The surface covered by the binder lay near the N-terminus of a bacterial pentapeptide repeat-containing protein, where a largely hydrophobic helical patch was bordered by charged loops and a short strand. The binder was a 125-residue nanobody, numbered here sequentially rather than by an antibody convention. All structures and binding outcomes came from computation, and none was measured.

Target sequence: MSKFKEGPLVLMLRDGEVEQFNASTRKTETLDLSNANLRGADLRHVDLHKADLRGAYCHSADLRGVDLSQANLEGASFHRARVSGAYFPANVPGEEIKMSLELGTRIRCRPA

Starting nanobody sequence: QVQLQESGGGLVQAGGSLRLSCAASGRLSSILFIGWFRKAPGKEREFVAAILLSTGKTYYADSVKGRFAFSRDNAKNTVYLQMNSLKPEDTAVYYCVAISVGRITPNSVYDAAYWGQGTQVTVSS

Modelled complex:
């Protein structure tokens, strides 16, 4: 699948309307952002700790200080993202994260 | 439960216009968005436009921005999609969709929404 999904919730994030996004999603158990186009989004105030980010495009996204420790990052790309102080899942090796930040490669999680 | 009835589809030449209508009824108090999605043969369903009922803000897919205009008539619980400068690529079945609070994420909107039966829009070249 070569096309990222669009919808009003993703457009809220890309427009910087994080408070409305959080209000609209707060009753969901798992935040499904799989294959979402999150280019340039400020995600610092979105609760992503259990998010499904499989295949998400996080190019130039701001993830500083974000807790991703329980998120699913398989296939996500973080090219040029800001991640200082972020918590990454234990099943994602540091070299995978570095490669994705520098080269835009898609994350490969270690098997459980 | 929510019922949605679309109308206004049809055959039009490229460059032409159509106006889609969607009348909504039932329990609307929990509805967060009303909007339009479309399905073309060989393609996945795609978002077209939506209105956030609490604020009236409208959102458009990049492919239709500037050509399509969303509006609503609150007295009749009806939303409209004015489609101008139509292209053959706009050919699809257009679905009215109502999206409720507590059943949505960015990618679950297709699976957790109330859907109308769809109206065919065909744009000839």
């Amino acid at each position: 699948m070569s096309k990222f999904k669009e919808g009003p919730l993703v457009l809220m994030l890309r427009d910087g309307e994080v408070e409305q996004f959080n209000a609209s999603t707060r009753k969901t158990e798992t935040l499904d952002l799989s294959n979402a186009n999150l280019r340039g989004a400020d995600l610092r105030h979105v609760d992503l700790h259990k998010a499904d980010l499989r295949g998400a495009y996080c190019h130039s996204a701001d993830l500083r200080g974000v807790d991703l420790s329980q998120a699913n990052l398989e296939g996500a790309s973080f090219h040029r993202a800001r991640v200082s102080g972020a918590y990454f899942p234990a099943n994602v090796p540091g070299e995978e994260i570095k490669m994705s930040l520098e080269l835009g490669t898609r994350i490969r999680c270690r098997p459980a | 439960q929510v019922q949605l009835q679309e109308s206004g589809g049809g055959l039009v030449q490229a460059g032409g216009s159509l106006r889609l209508s969607c009348a909504a009824s039932g329990r609307l108090s929990s509805i967060l968005f009303i909007g339009w999605f479309r399905k073309a043969p060989g393609k996945e369903r795609e978002f077209v436009a939506a209105i956030l009922l609490s604020t009236g803000k409208t959102y458009y897919a990049d492919s239709v921005k500037g050509r399509f205009a969303f509006s609503r008539d609150n007295a009749k619980n009806t939303v409209y999609l004015q489609m101008n400068s139509l292209k053959p690529e706009d050919t699809a079945v257009y679905y009215c969709v109502a999206i409720s609070v507590g059943r949505i994420t960015p990618n679950s909107v297709y699976d957790a929404a109330y859907w109308g039966q769809g109206t065919q829009v065909t744009v000839s070249s």

In the starting model, binder Phe33, Phe47, Ala50 and Tyr59 gathered around target Pro8, while CDR3 reached toward target Leu9 and Asp32. Each variant was made from, and compared with, the working design, meaning the best design so far.

## Variant 1

F33V/A50S/Y59F/I104F altered all three CDRs. Binder Phe33 had rested on target Pro8, Leu9 and Met12, Ala50 on Pro8, and Ile104 on Leu9. Binder Tyr59 had covered target Pro8, Leu11 and Met12 and hydrogen-bonded to Glu17. Per the model, the mutations probably lowered affinity greatly. No reliable pose emerged, although a smaller side chain at 33 and the missing hydroxyl at 59 could both have weakened the interface.

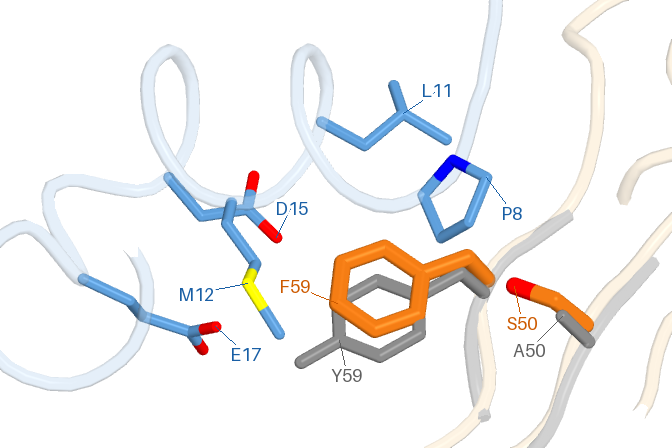
Y59F/A50S near target Pro8, Met12 and Glu17, with old side chains in gray, new ones in orange and target residues in blue. Dashes in these pictures mark polar contacts in a single prediction; the text follows the consensus of the predictions, so the two can differ.

## Variant 2

In A50T/T105R, the binder alanine against target Pro8 was replaced along with a threonine that grazed target Leu9, Thr28, Thr30 and Asp32. For predicted binding, the pair was harmful. The complex could not be modelled with confidence, so crowding at 50 could not be distinguished from an ill-suited charge at 105.

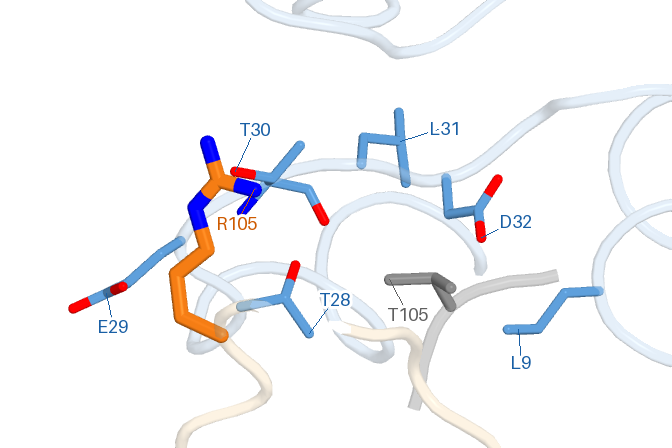
T105R beside target Leu9 and Thr28 through Asp32.

## Variant 3

Y59R/T105W exchanged the binder tyrosine lying on the target helix and the lightly engaged threonine near the strand. The mutant was predicted to bind far less avidly than the working design. Its placement was uncertain, but flexible, charged arginine was plausibly a poor substitute for a ring over nonpolar residues, and tryptophan may have been too bulky.

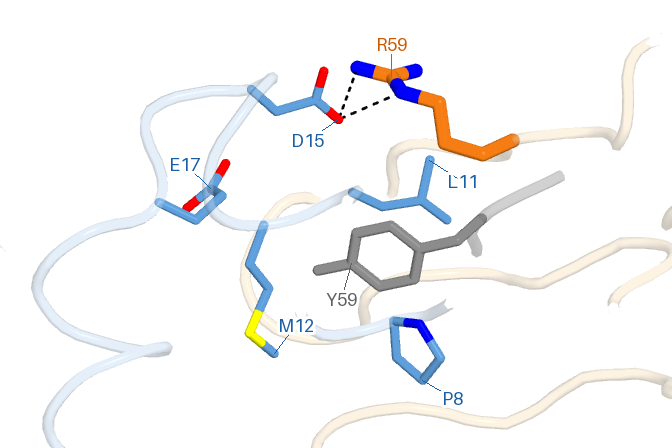
Y59R with target Pro8, Leu11, Met12, Asp15 and Glu17.

## Variant 4

A50L/I104L put leucine at two binder positions that had contacted target Pro8 and Leu9, respectively. Given these mutations, the variant was expected to fall far short of the working design in binding. No dependable pose was found. Both sites stayed hydrophobic, which suggested a problem of size or shape.

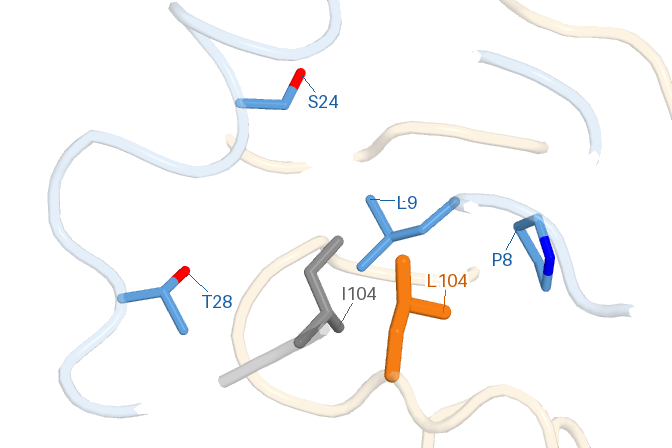
I104L near target Pro8, Leu9, Ser24 and Thr28.

## Variant 5

L52I/Y59I changed binder Leu52, which lay against target Met12 and Gln20, and Tyr59, which shared the Met12 contact. According to the model, affinity probably dropped sharply. The new contacts were unresolved, but isoleucine could supply neither the tyrosine's flat face nor its bond to target Glu17, a possible cause of the loss.

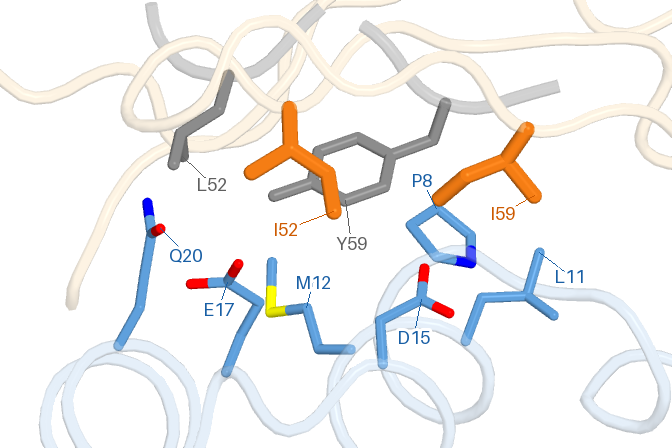
L52I/Y59I with target Pro8, Met12, Glu17 and Gln20.

## Variant 6

A50L/L52H enlarged the binder residue facing target Pro8 and made the one facing Met12 and Gln20 more polar. The computed effect on binding was severely harmful. Without a trustworthy pose, crowding of the proline and poorer nonpolar contact with the methionine remained conjectures.

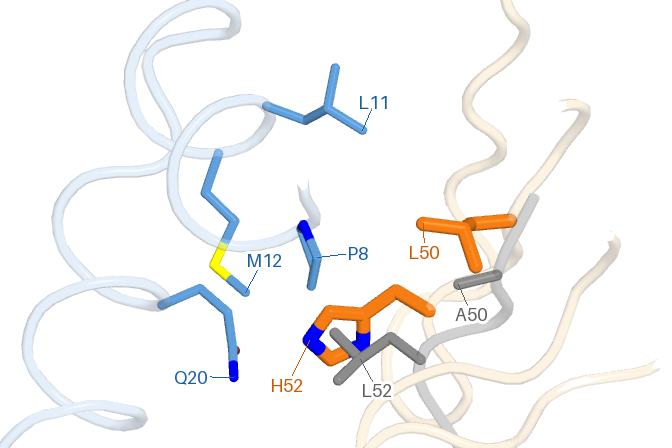
A50L/L52H beside target Pro8, Leu11, Met12 and Gln20.

## Variant 7

L32I/T105S modified binder Leu32, which leaned on target Ser24, and Thr105, which skimmed the strand. The mutant was expected to bind about as avidly as the working design, which was retained. Binder Ile32 only brushed target Ser24, whereas Ser105 hydrogen-bonded to the backbone of target Asp32, so a small loss and a small gain may have cancelled.

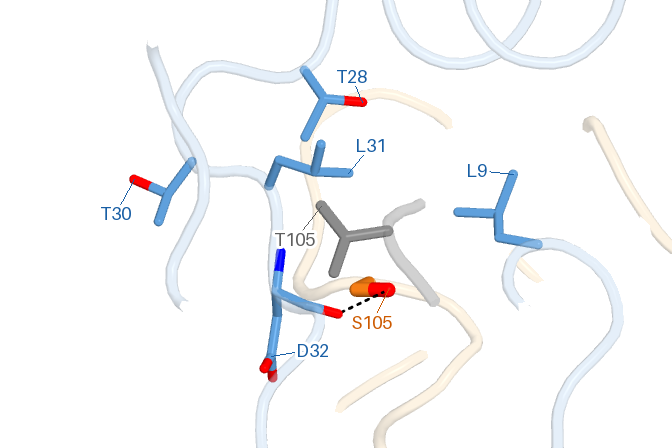
T105S near target Leu9, Thr28, Thr30 and Asp32.

## Variant 8

T58V/T105L made two binder threonines hydrophobic. Thr58 had no persistent target contact, and Thr105 had only glancing ones. With these mutations, the variant was expected to surpass the working design in binding, and it took that design's place. Neither new side chain engaged the target steadily, so the contacts did not explain the gain.

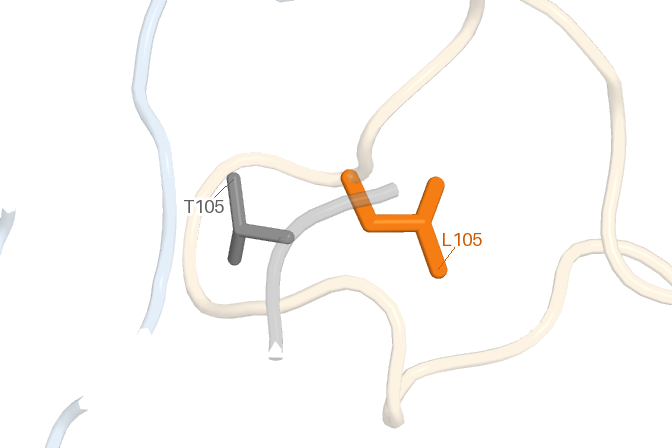
T105L, with the old binder laid onto the new pose.

## Variant 9

Y59L/I104L replaced binder Tyr59, still on the helix and bonded to target Glu17, and Ile104, which now lay against target Thr28. Per the model, the pair probably reduced affinity substantially. No convincing complex was obtained. As with isoleucine, an aliphatic residue at 59 may have been unable to do the tyrosine's combined polar and nonpolar work.

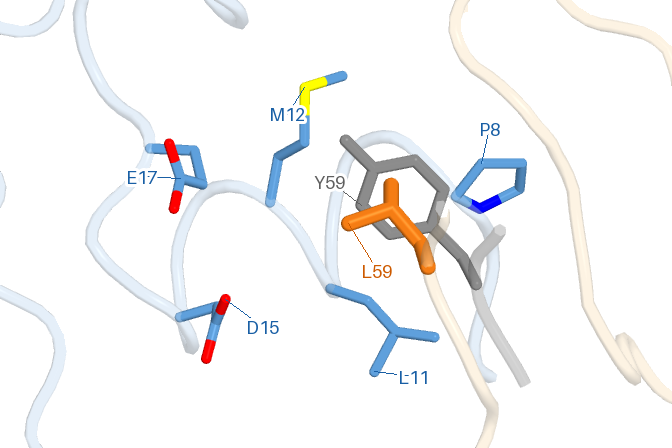
Y59L beside target Pro8, Leu11, Met12 and Glu17.

## Variant 10

L52A/T55Y/I104V/S108G spanned CDR2 and CDR3. Binder Leu52 had contacted target Met12 and Gln20, and Thr55 had grazed the latter. Binder Ile104 had met target Thr28, and the Ser108 backbone had bonded to target Asp32. For modelled binding, the set was detrimental.

Binder Tyr55 took over the contacts that Ala52 gave up, but Val104 and Gly108 touched the target only faintly. The pose shifted, and binder Tyr59 lost its packing against target Pro8 and its hydrogen bond to Glu17. These losses probably outweighed the local compensation.

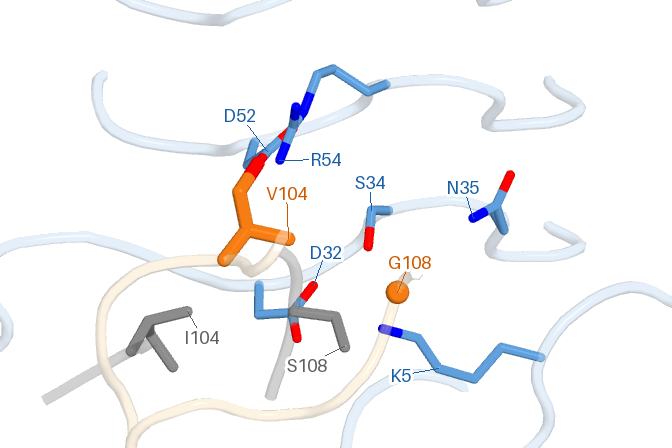
I104V/S108G near target Lys5, Asp32 and Ser34.

## Variant 11

F33D/Y59W/G102Y/V109G changed two binder aromatics on the helix, together with Gly102, which brushed target Lys27, and Val109, which rested on target Leu9. The mutant was predicted to bind much less avidly than the working design. It could not be placed reliably. Burying aspartate against target Pro8, Leu9 and Met12 would be costly, though any of the mutations could have contributed.

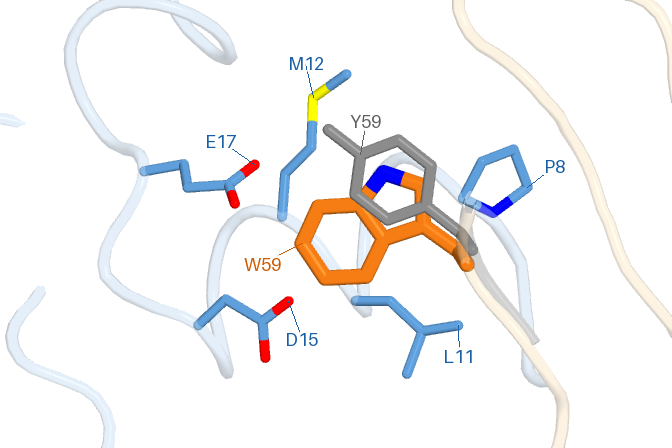
Y59W with target Pro8, Leu11, Met12 and Glu17.

## Variant 12

Of the binder residues changed in S30N/V101G/I104S/P106S, only Ile104 had a steady partner, target Thr28. Given these mutations, the variant was expected to outdo the working design in binding, and all four were carried forward.

Binder Ser104 scarcely touched the target, but Ser106 packed against target Asp32 and hydrogen-bonded to it. The backbone of binder Gly102 bonded to target Thr28, and Arg103 gained both a main-chain hydrogen bond and a salt bridge with target Glu29. Binder Ala50 lost contact with target Pro8. Removing a proline and adding a glycine may have freed CDR3 to lie along the target backbone, although no single mutation could be credited.

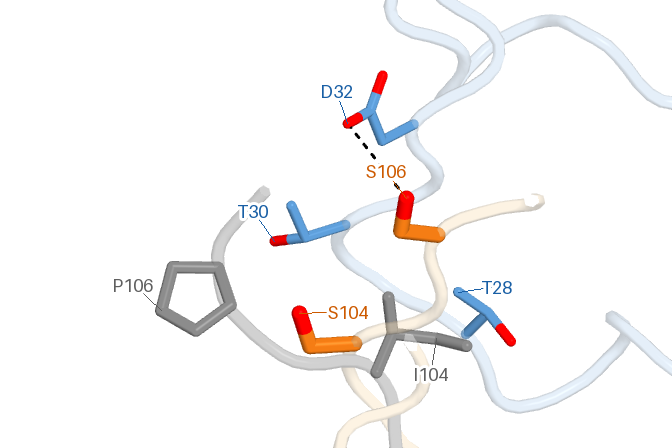
I104S/P106S beside target Thr28, Thr30 and Asp32.

## Variant 13

N30S/I34V/L52Y/L105T included two binder positions, 30 and 34, without lasting contacts. Binder Leu52 touched target Gln20, while Leu105 now packed against target Leu9 and Thr28 and paired its backbone with those of Thr30 and Asp32. The model indicated that the mutations probably lowered affinity.

In a shifted pose, binder Tyr52 contacted target Met12 and Gln20 and hydrogen-bonded to Ser24. However, binder Thr105 disengaged, and Gly102 and Arg103 lost their backbone bonds to the target. The loosening of CDR3 apparently cost more than new contacts supplied.

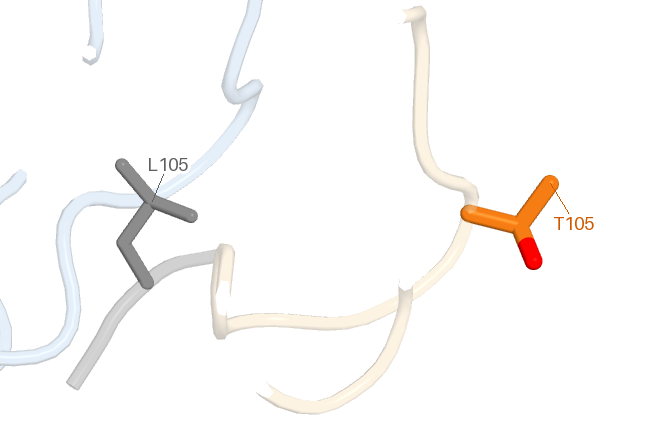
L105T, with the previous binder superimposed on the new pose.

## Variant 14

L32I/S108R altered binder Leu32, against target Ser24, and Ser108, in marginal contact with target Lys5. For predicted binding, the combination was very harmful. Binder Arg108 sat close to target Arg54, Ile32 barely reached target Ser24, and Tyr59 stopped packing against target Glu17. Because L32I had been tolerated alongside T105S, repulsion between the arginines was the likelier cause.

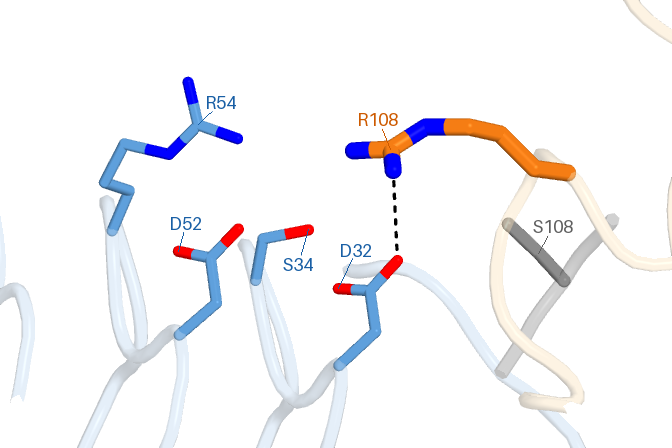
S108R near target Asp32, Ser34, Asp52 and Arg54.

## Variant 15

N30S/L105T restored two starting residues, replacing binder Asn30, which had no steady partner, and Leu105, which lay along the target strand. The mutant was expected to bind less avidly than the working design. Binder Thr105 merely grazed target Glu29, Arg103 lost its salt bridge to that residue, and Ser106 no longer packed against target Asp32. As in variant 13, leucine seemed to hold the remodelled loop in place, although N30S accompanied its removal both times.

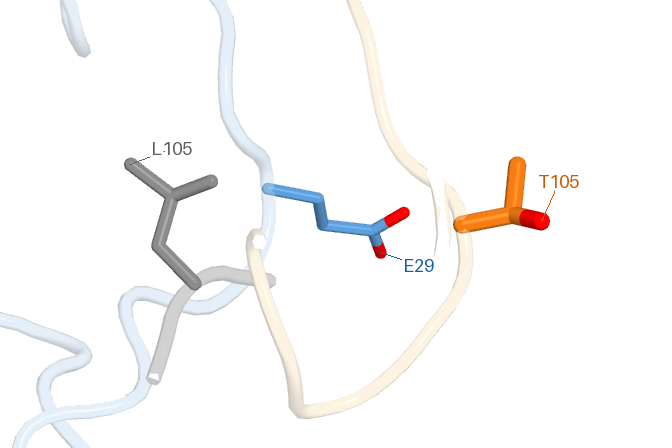
L105T beside target Glu29.

## Variant 16

K57Y/Y59I replaced binder Lys57, which formed salt bridges with target Asp15 and Glu17, and Tyr59, which contacted target Leu11 and Met12 and bonded to Glu17. Given this pair, the variant was expected to fall short of the working design in binding. Binder Tyr57 rested on target Glu17, and Ile59 covered target Pro8, Leu11 and Met12, but their polar bonds were gone, as were framework contacts with target Glu6. A new salt bridge from binder Lys65 to target Asp15 apparently did not compensate.

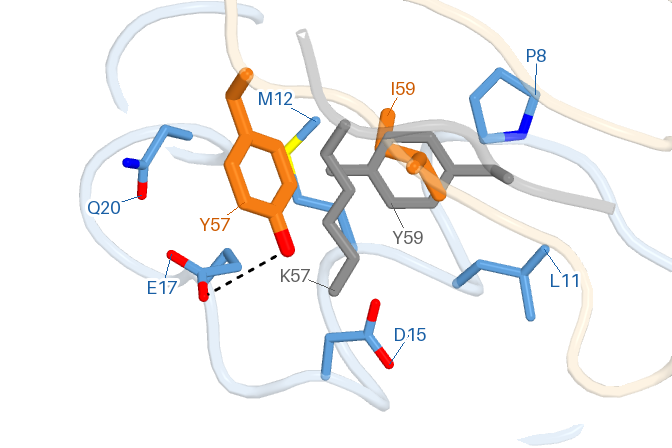
K57Y/Y59I with target Leu11, Met12, Asp15 and Glu17.

## Variant 17

L53W/K57R changed binder Leu53, which had no stable target contact, and the lysine bridging target Asp15 and Glu17. Per the model, the pair probably boosted affinity, and it was adopted. Binder Arg57 kept both salt bridges, Trp53 made no steady contact, and Ala50 regained its contact with target Pro8. The broad guanidinium group may have suited the two carboxylates, but an indirect effect of tryptophan could not be excluded.

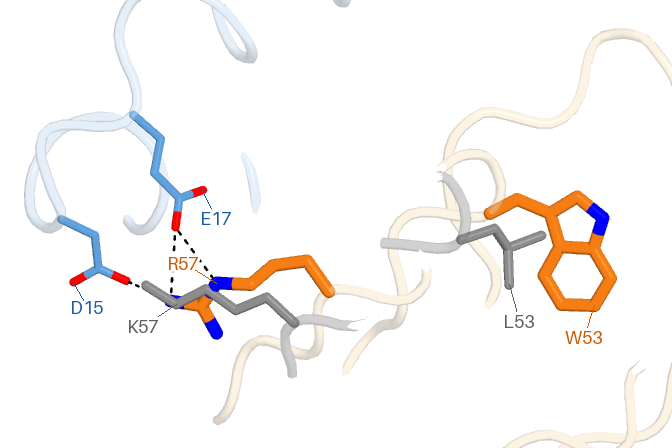
L53W/K57R with target Asp15 and Glu17.

## The resulting design and the target's preferences

Variant 17 was the best design overall. It carried S30N/L53W/K57R/T58V/V101G/I104S/T105L/P106S and was predicted to bind far better than the starting nanobody, through a confidently modelled interface.

Final nanobody sequence: QVQLQESGGGLVQAGGSLRLSCAASGRLSNILFIGWFRKAPGKEREFVAAILWSTGRVYYADSVKGRFAFSRDNAKNTVYLQMNSLKPEDTAVYYCVAISGGRSLSNSVYDAAYWGQGTQVTVSS

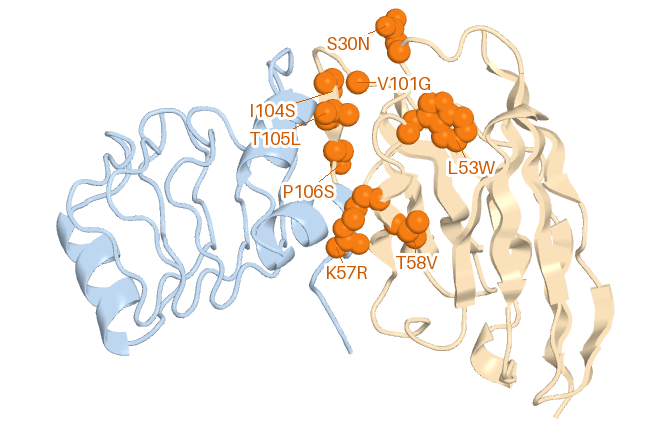
The final complex, with the target in pale blue, the binder in pale orange and side chains that differ from the start as orange spheres.

The predictions favored a closely fitted hydrophobic cover over target Pro8, Leu9, Leu11 and Met12. The binder supplied aromatic rings at 33 and 47, a small alanine at 50, leucine at 52 and a tyrosine at 59 that also hydrogen-bonded to target Glu17. Beside this core, target Asp15 and Glu17 were best matched by a positive side chain at binder position 57.

Along target Thr28 to Asp32, the models favored a CDR3 that bonded through its backbone, using binder Gly102, Arg103, Leu105 and Asn107. This arrangement came with glycine at 101, serines at 104 and 106, and a leucine side chain at 105 that finally rested on target Thr25 and Thr28.

The predictions argued against enlarging binder Ala50, replacing Phe33, Leu52 or Tyr59, removing the charge at 57, returning 105 to threonine, or placing a positive residue at 108 near target Arg54. Because every variant combined mutations, these preferences were inferred from patterns across variants and were not established position by position.